# Side-chain swaps in a nanobody against archaeal SRP19

The target is the signal recognition particle 19 kDa protein (SRP19) from Archaea.

Target sequence: MARREYNDIILWPEYFDSGISRKKGRRVSKELSVTSPSCEDIFNVCRRLSLNPELEKGRAHPSRWYDPKGRVKVMKKFSKSETIIKVAKALSSRKK

Starting nanobody, numbered sequentially: EVQLVESGGGLVQAGGSLRLSCVASGITLSGKILAWYRQPPGNERDWVATISSSQTNPADSVKGRFTVSRDNAKNTLYLQMNSLEPEDTATYYCWDLDTGIWGQGTLVTVSS

The predicted pose of the binder on its target:
């Protein structure tokens, strides 16, 4: 239980937001991004992918301290880069 | 070329059962993260269930009624649907996370 924090990956809504520049925190291409994703959207996607997510509302990305949008902690089952891409693909799958 | 082809849909009475298949070609399904989605008439696509490795995760609305499984020898994903309700009427799609490819869908109609 206590060791979860050492291996967890933090996913911020800014990582996936088409309205955020890479300088301000976006971590995926605009083609893989979505408009204004909520931390709840990210949590649900992570749950569907069996990443054992934990929702942390009230947290703000360091580069956007003035706009707390929450974050999601997930168990590390893939590298952080792979996890971000898998989550982005799952977030965008509903549009078709 | 990568293809996913769903089959097994049809008309069934409420309370009945149906098994859907999704056969893959051009990719191997073993070890992949795969999902079933459904699109009710006039509505958006909804998540139904995911399988990853040997673990499965169904949506709350179908938990206990639908079971997802995979047969690696046949390169096929299955959805066993039991205790069907009219609200389960939809076109059912299989989906592969890594490629982002959808099948063309199979229609399930549940009559009361």
């Amino acid at each position: 239980m206590a060791r979860r924090e050492y291996n967890d990956i933090i996913l911020w809504p800014e990582y996936f937001d088409s309205g955020i520049s890479r300088k301000k925190g976006r971590r995926v291409s605009k083609e893989l991004s979505v408009t204004s994703p909520s931390c709840e959207d990210i949590f649900n996607v992570c749950r569907r992918l069996s990443l054992n997510p934990e929702l942390e509302k009230g947290r703000a990305h360091p580069s956007r301290w003035y706009d707390p949008k929450g974050r999601v902690k997930v168990m590390k089952k893939f590298s952080k880069s792979e996890t971000i891409i898998k989550v982005a693909k799952a977030l965008s799958s509903r549009k078709k | 070329e990568v293809q996913l082809v769903e089959s097994g849909g049809g008309l069934v009475q409420a309370g009945g059962s149906l098994r859907l298949s999704c056969v893959a070609s051009g990719i191997t399904l073993s070890g992949k993260i795969l999902a079933w989605y459904r699109q009710p008439p006039g509505n958006e696509r909804d998540w139904v269930a995911t399988i990853s490795s040997s673990q499965t995760n169904p949506a709350d609305s179908v938990k206990g009624r639908f079971t997802v499984s995979r047969d690696n020898a046949k390169n096929t994903l299955y959805l066993q649907m039991n205790s069907l309700e009219p609200e389960d009427t939809a076109t059912y799609y299989c989906w592969d996370l890594d490629t982002g490819i959808w099948g063309q869908g199979t229609l399930v109609t549940v009559s009361s």

All structures and outcomes here are computed predictions, with no experimental measurement behind them.

## 1. Ser52His and Asn57Gln

The first design changes two CDR2 residues of the nanobody. Ser52 grazes target Ser50, and Asn57 hydrogen-bonds to the backbone of target Arg47. The design ranks lower than the starting sequence, which remains the baseline. It cannot be placed reliably on the target. Both swaps add bulk, and either could be responsible.

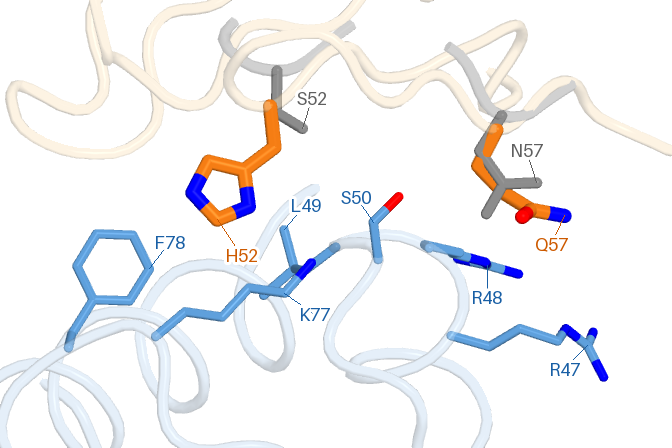
Ser52His and Asn57Gln near target Arg47 and Ser50, with old side chains gray, new ones orange and target residues blue. In every panel, a dashed line is a polar contact in that particular model; the text goes by what most predictions agree on, which may be fewer bonds.

## 2. Trp95Ala and Leu97Gln

In CDR3, Trp95 rests against Ala90 and Ser93 of a target helix, while Leu97 lies against target Lys86, Lys89 and Ala90. Predicted binding is much weaker, and no dependable pose emerges. Together, the swaps probably remove too much nonpolar surface from this helix contact.

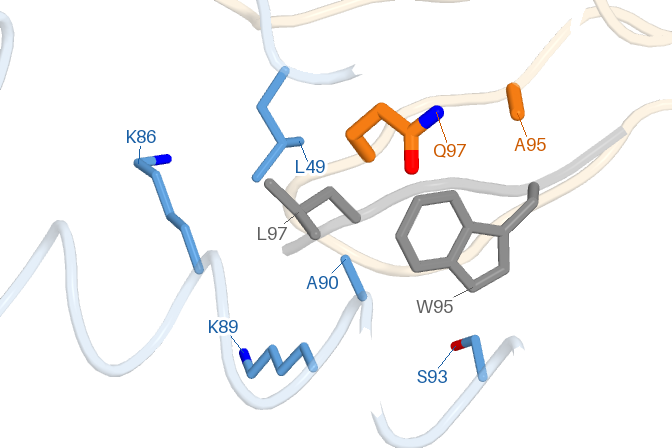
Trp95Ala and Leu97Gln beside target Lys86, Lys89, Ala90 and Ser93.

## 3. Asp98Thr

CDR3 residue Asp98 forms a salt bridge with target Lys86 and a backbone hydrogen bond with target Lys89. Threonine is predicted to destabilize the complex greatly. With the pose uncertain, one can only infer that a short, branched side chain is a poor neighbor for these lysines.

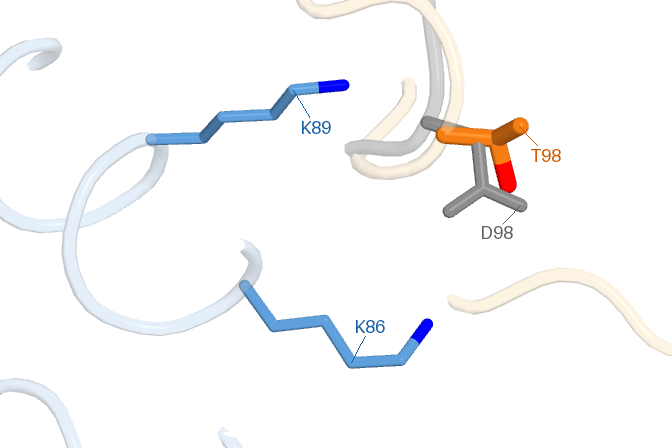
Asp98Thr with target Lys86 and Lys89.

## 4. Asn57Trp

Tryptophan replaces the small amide that bonds to the backbone of target Arg47. This design ranks far lower and has no trustworthy placement. The indole ring may be too large for a site so near the target's main chain.

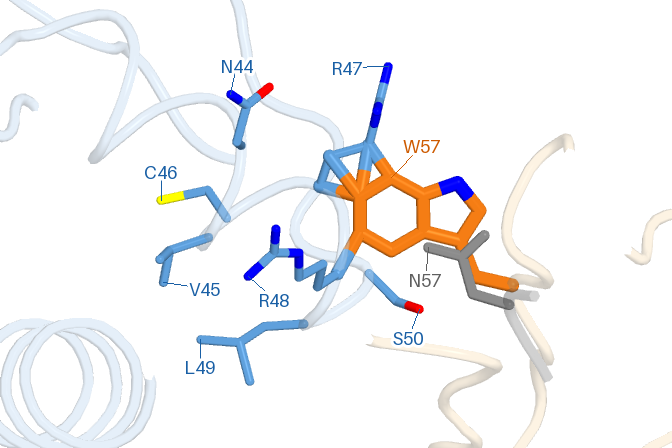
Asn57Trp alongside target residues Asn44 to Ser50.

## 5. Asp98Leu

Asp98, the partner of target Lys86 and Lys89, now becomes leucine. Predicted binding weakens sharply, leaving the pose unresolved. Leucine resembles aspartate in shape but has no polar tip, which likely matters beside charged lysines.

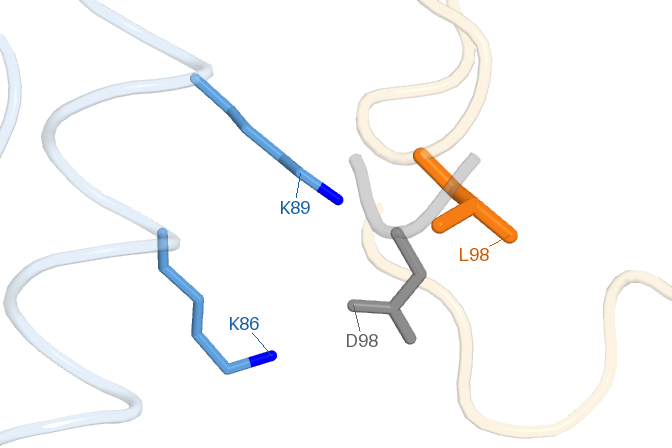
Asp98Leu near target Lys86 and Lys89.

## 6. Asn57Glu and Leu97Tyr

These swaps alter both the CDR2 bond to target Arg47 and the CDR3 contact with target Lys86, Lys89 and Ala90. The pair ranks far below the baseline and yields no convincing complex. Each new side chain is longer, so crowding at either site is plausible.

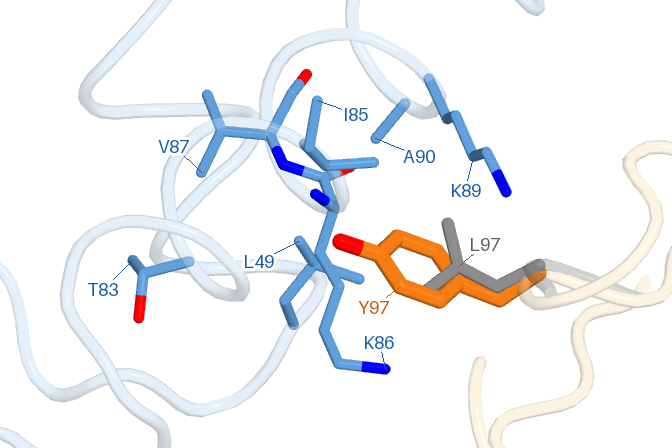
Leu97Tyr, overlaid on the baseline pose, among target Leu49, Lys86, Lys89 and Ala90.

## 7. Thr50Trp

The nanobody's Thr50, in CDR2, hydrogen-bonds to the backbone of target Arg48. The swap is predicted to destabilize the complex severely. No clear binding mode remains, probably because tryptophan needs much more room than this close contact allows.

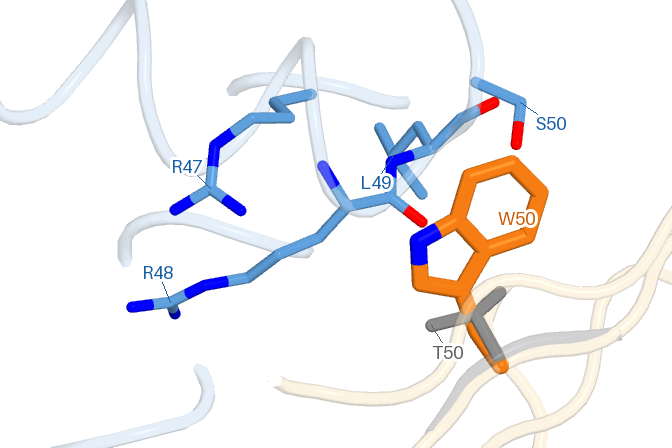
Thr50Trp, superimposed on the baseline pose, beside target Arg48 and Leu49.

## 8. Asp98Glu and Gly100Ser

Asp98 engages target Lys86 and Lys89, whereas Gly100, also in CDR3, has no persistent contact. This design ranks higher and becomes the baseline.

Glu98 keeps the backbone bond to Lys89 but loses the salt bridge to Lys86. Ser100 brushes Lys89, and Trp95 now rests against that lysine too. CDR3 may sit more snugly on the helix, though neither swap can be credited alone. The salt bridge appears dispensable.

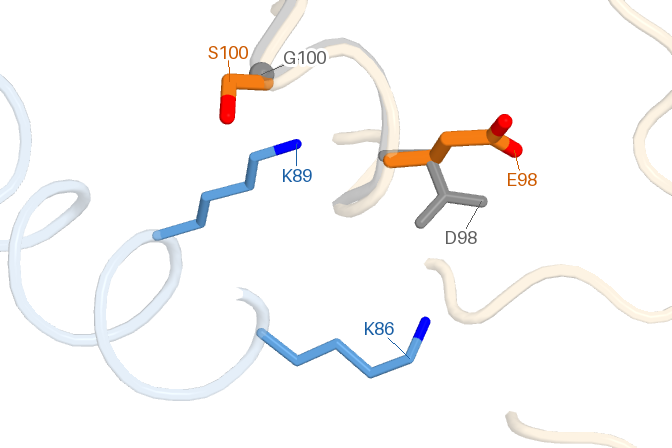
Asp98Glu and Gly100Ser with target Lys86 and Lys89.

## 9. Ser52Val

In the new baseline, Ser52 makes no lasting contact with the target. With valine there, predicted binding is stronger, and the swap is carried forward. Val52 nestles against target Leu49, at the end of a helix, and the adjoining loop residue Ser50. Its compact nonpolar side chain probably fills a small gap that serine leaves open.

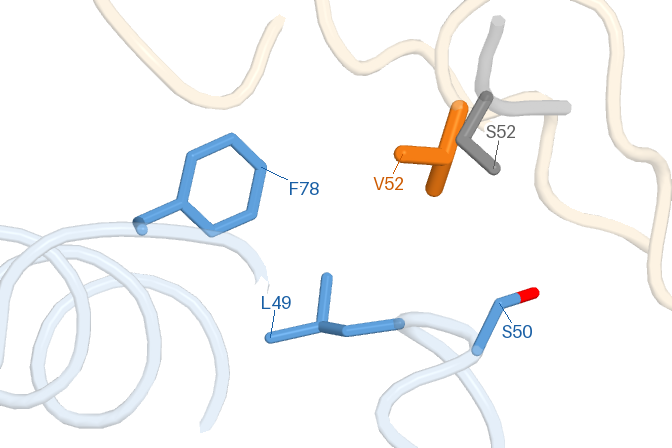
Ser52Val near target Leu49, Ser50 and Phe78.

## 10. Lys32Asn and Asn57Thr

Lys32 in CDR1 has no regular target partner, and Asn57 bonds to the backbone of target Arg47. The ranking is essentially unchanged, so the baseline stays. Asn32 also finds no partner, while Thr57 hydrogen-bonds to target Ser50 instead. A small polar residue at 57 can apparently trade one bond for another.

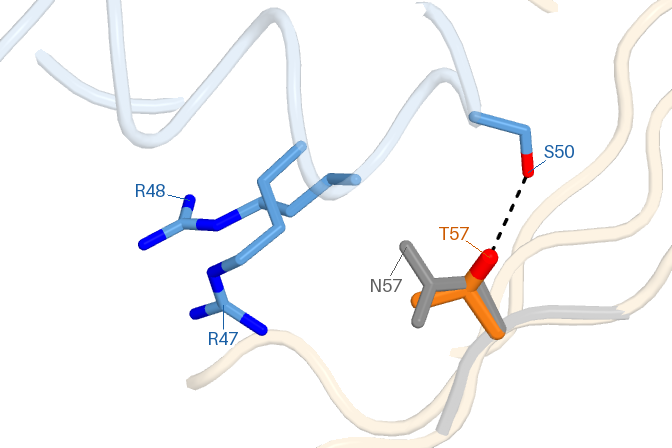
Asn57Thr beside target Arg47, Arg48 and Ser50.

## 11. Pro58Tyr

Pro58 follows Asn57 in CDR2 and makes no sustained target contact. Tyrosine is predicted to stabilize the complex and joins the baseline. Tyr58 does not engage the target either, but Asn57 now lies against target Arg48. The effect seems indirect: removing proline's backbone constraint may let the neighboring residue settle closer.

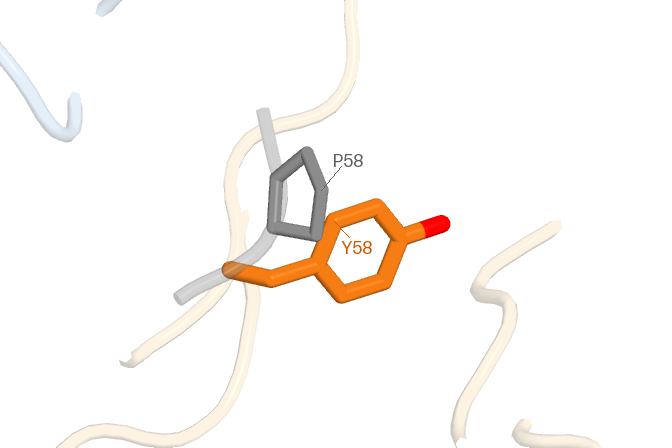
Pro58Tyr, with no target residue close enough to be drawn.

## 12. Leu97Tyr and Ser100Arg

Leu97 now contacts target Leu49, Lys86 and Lys89, and Ser100 lightly touches Lys89. The design ranks far lower, with no reliable pose. Tyrosine could crowd the space between the target helices, and arginine could repel Lys89. Both designs containing Tyr97 fall sharply, but neither isolates it.

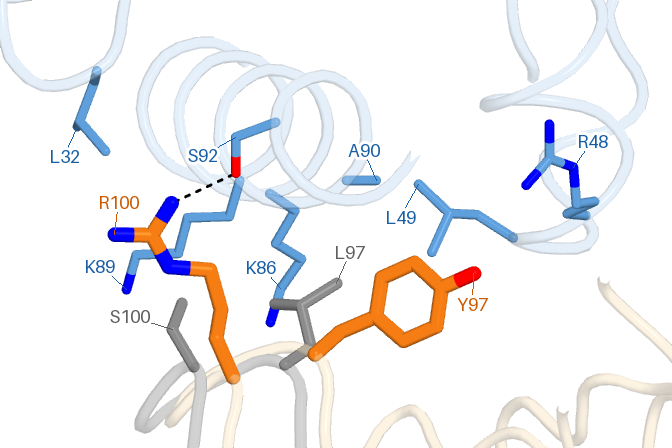
Leu97Tyr and Ser100Arg near target Leu49, Lys86, Lys89 and Ala90.

## 13. Trp95Asp

Trp95 covers target Lys89, Ala90 and Ser93. With aspartate in its place, predicted binding is far weaker and the nanobody's position becomes uncertain. A negative charge near lysine evidently does not compensate for losing the ring, whose broad face probably suits the helix surface over these small alanine and serine residues.

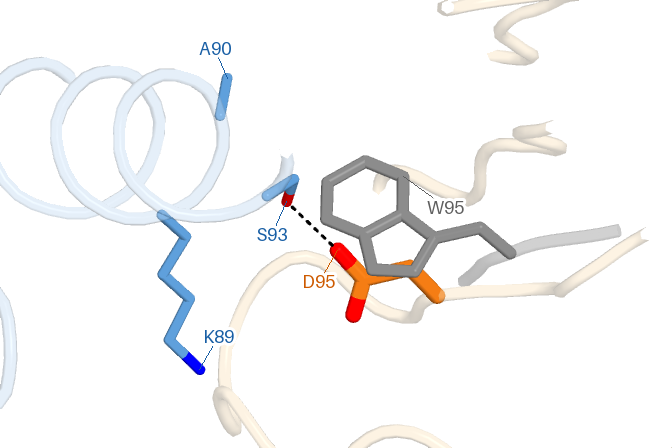
Trp95Asp opposite target Lys89, Ala90 and Ser93.

## 14. Thr50Trp and Trp95His

The nanobody's Thr50 now leans on target Arg48, while Trp95 spans target Lys89, Ala90 and Ser93. The two swaps are predicted to destabilize the complex greatly, and no credible pose is found. Thr50Trp alone has a similarly large effect in design 7, so this result says little about histidine at 95.

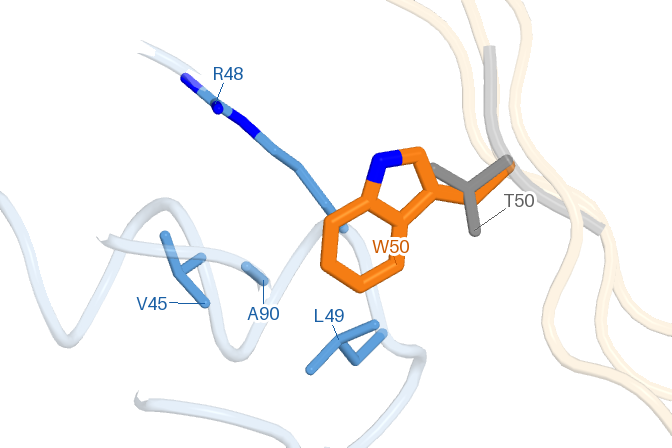
Thr50Trp, laid over the baseline pose, near target Arg48, Leu49 and Ala90.

## 15. Glu98Gln

Glu98 makes a backbone hydrogen bond with target Lys89, and this swap removes its charge while preserving its length. The design ranks about level with the baseline, which is retained. Gln98 keeps the same bond. Charge therefore seems unnecessary here. Given the earlier threonine and leucine results, what may matter is a carboxylate or amide tip.

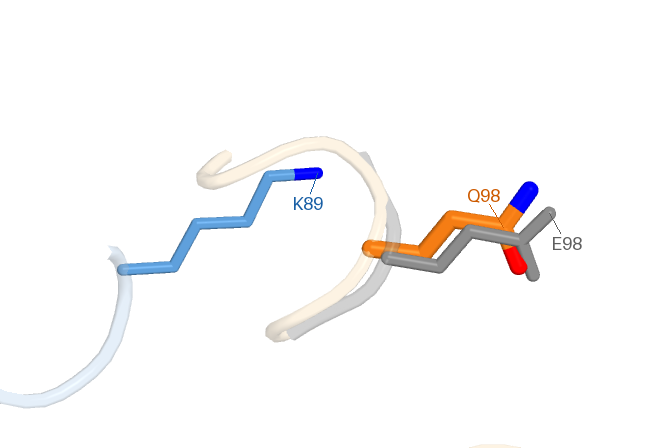
Glu98Gln next to target Lys89.

## 16. Val52Ile

Val52 sits against target Leu49 and Ser50, and isoleucine adds one carbon. Predicted binding is weaker. Ile52 still reaches Leu49 but loses Ser50, and Asn57 no longer rests on target Arg48. The extra bulk may push CDR2 slightly away from the target.

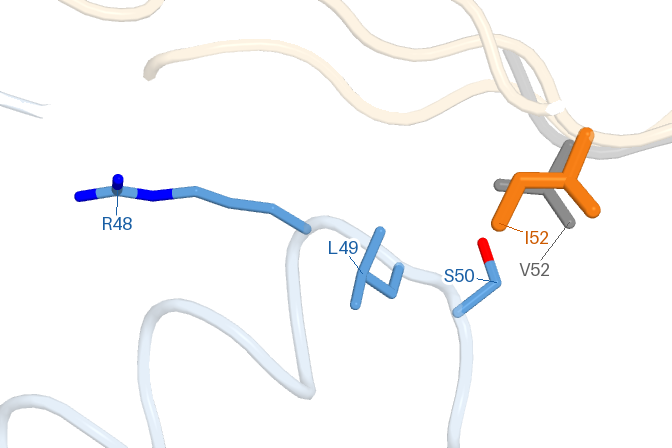
Val52Ile beside target Arg48, Leu49 and Ser50.

## 17. Val52Thr and Glu98Asp

One swap puts a hydroxyl into valine's contact with target Leu49 and Ser50. The other shortens Glu98, the backbone partner of target Lys89. The design ranks lower than the baseline.

Asp98 keeps the Lys89 bond and regains the Lys86 salt bridge, and Thr50 recovers its bond to the target Arg48 backbone. However, Thr52 only skims Leu49 and Ser50, while Asn57 loses its packing against Arg48 and its hydrogen bonds to the Arg48 backbone and Ser50. The looser CDR2 fit may outweigh the gains, although the swaps cannot be separated.

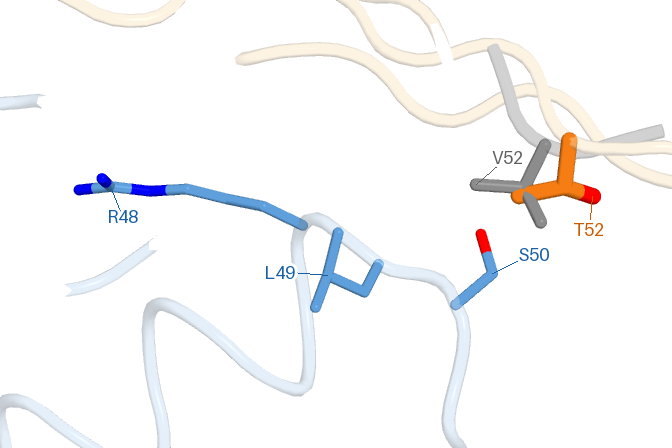
Val52Thr near target Arg48, Leu49 and Ser50.

## What this target favors

The best design is design 11, which carries Ser52Val, Pro58Tyr, Asp98Glu and Gly100Ser. It ranks far above the starting nanobody, and its predicted interface is moderately confident.

Final sequence: EVQLVESGGGLVQAGGSLRLSCVASGITLSGKILAWYRQPPGNERDWVATIVSSQTNYADSVKGRFTVSRDNAKNTLYLQMNSLEPEDTATYYCWDLETSIWGQGTLVTVSS

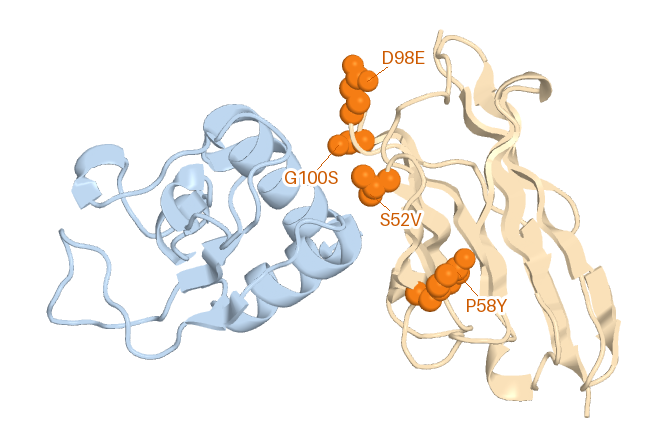
The final complex, with the target pale blue, the nanobody pale orange and the changed side chains as orange spheres.

Two target patches carry the modelled interface. On the helix from Lys86 to Ser93, the predictions favor a broad aromatic residue at nanobody position 95 and retaining leucine at 97, although 97 is never changed alone. Position 98 takes glutamate or glutamine about equally well, here alongside serine at 100. Framework residues Tyr37 and Trp102 add contacts with target Ser93.

Along target Arg47 to Ser50, the predictions favor compact CDR2 side chains: threonine at 50, valine at 52, and a small polar residue such as asparagine at 57. Tyrosine at 58 is preferred to proline, apparently through its effect on Asn57. Nanobody Trp47 supports this patch against target Arg48, and Gln55 bonds to target Lys77.

The predictions disfavor tryptophan at 50 or 57, isoleucine at 52, aspartate at 95, and threonine or leucine at 98. Although the target surface is rich in lysine and arginine, close fit appears to count for more than added negative charge.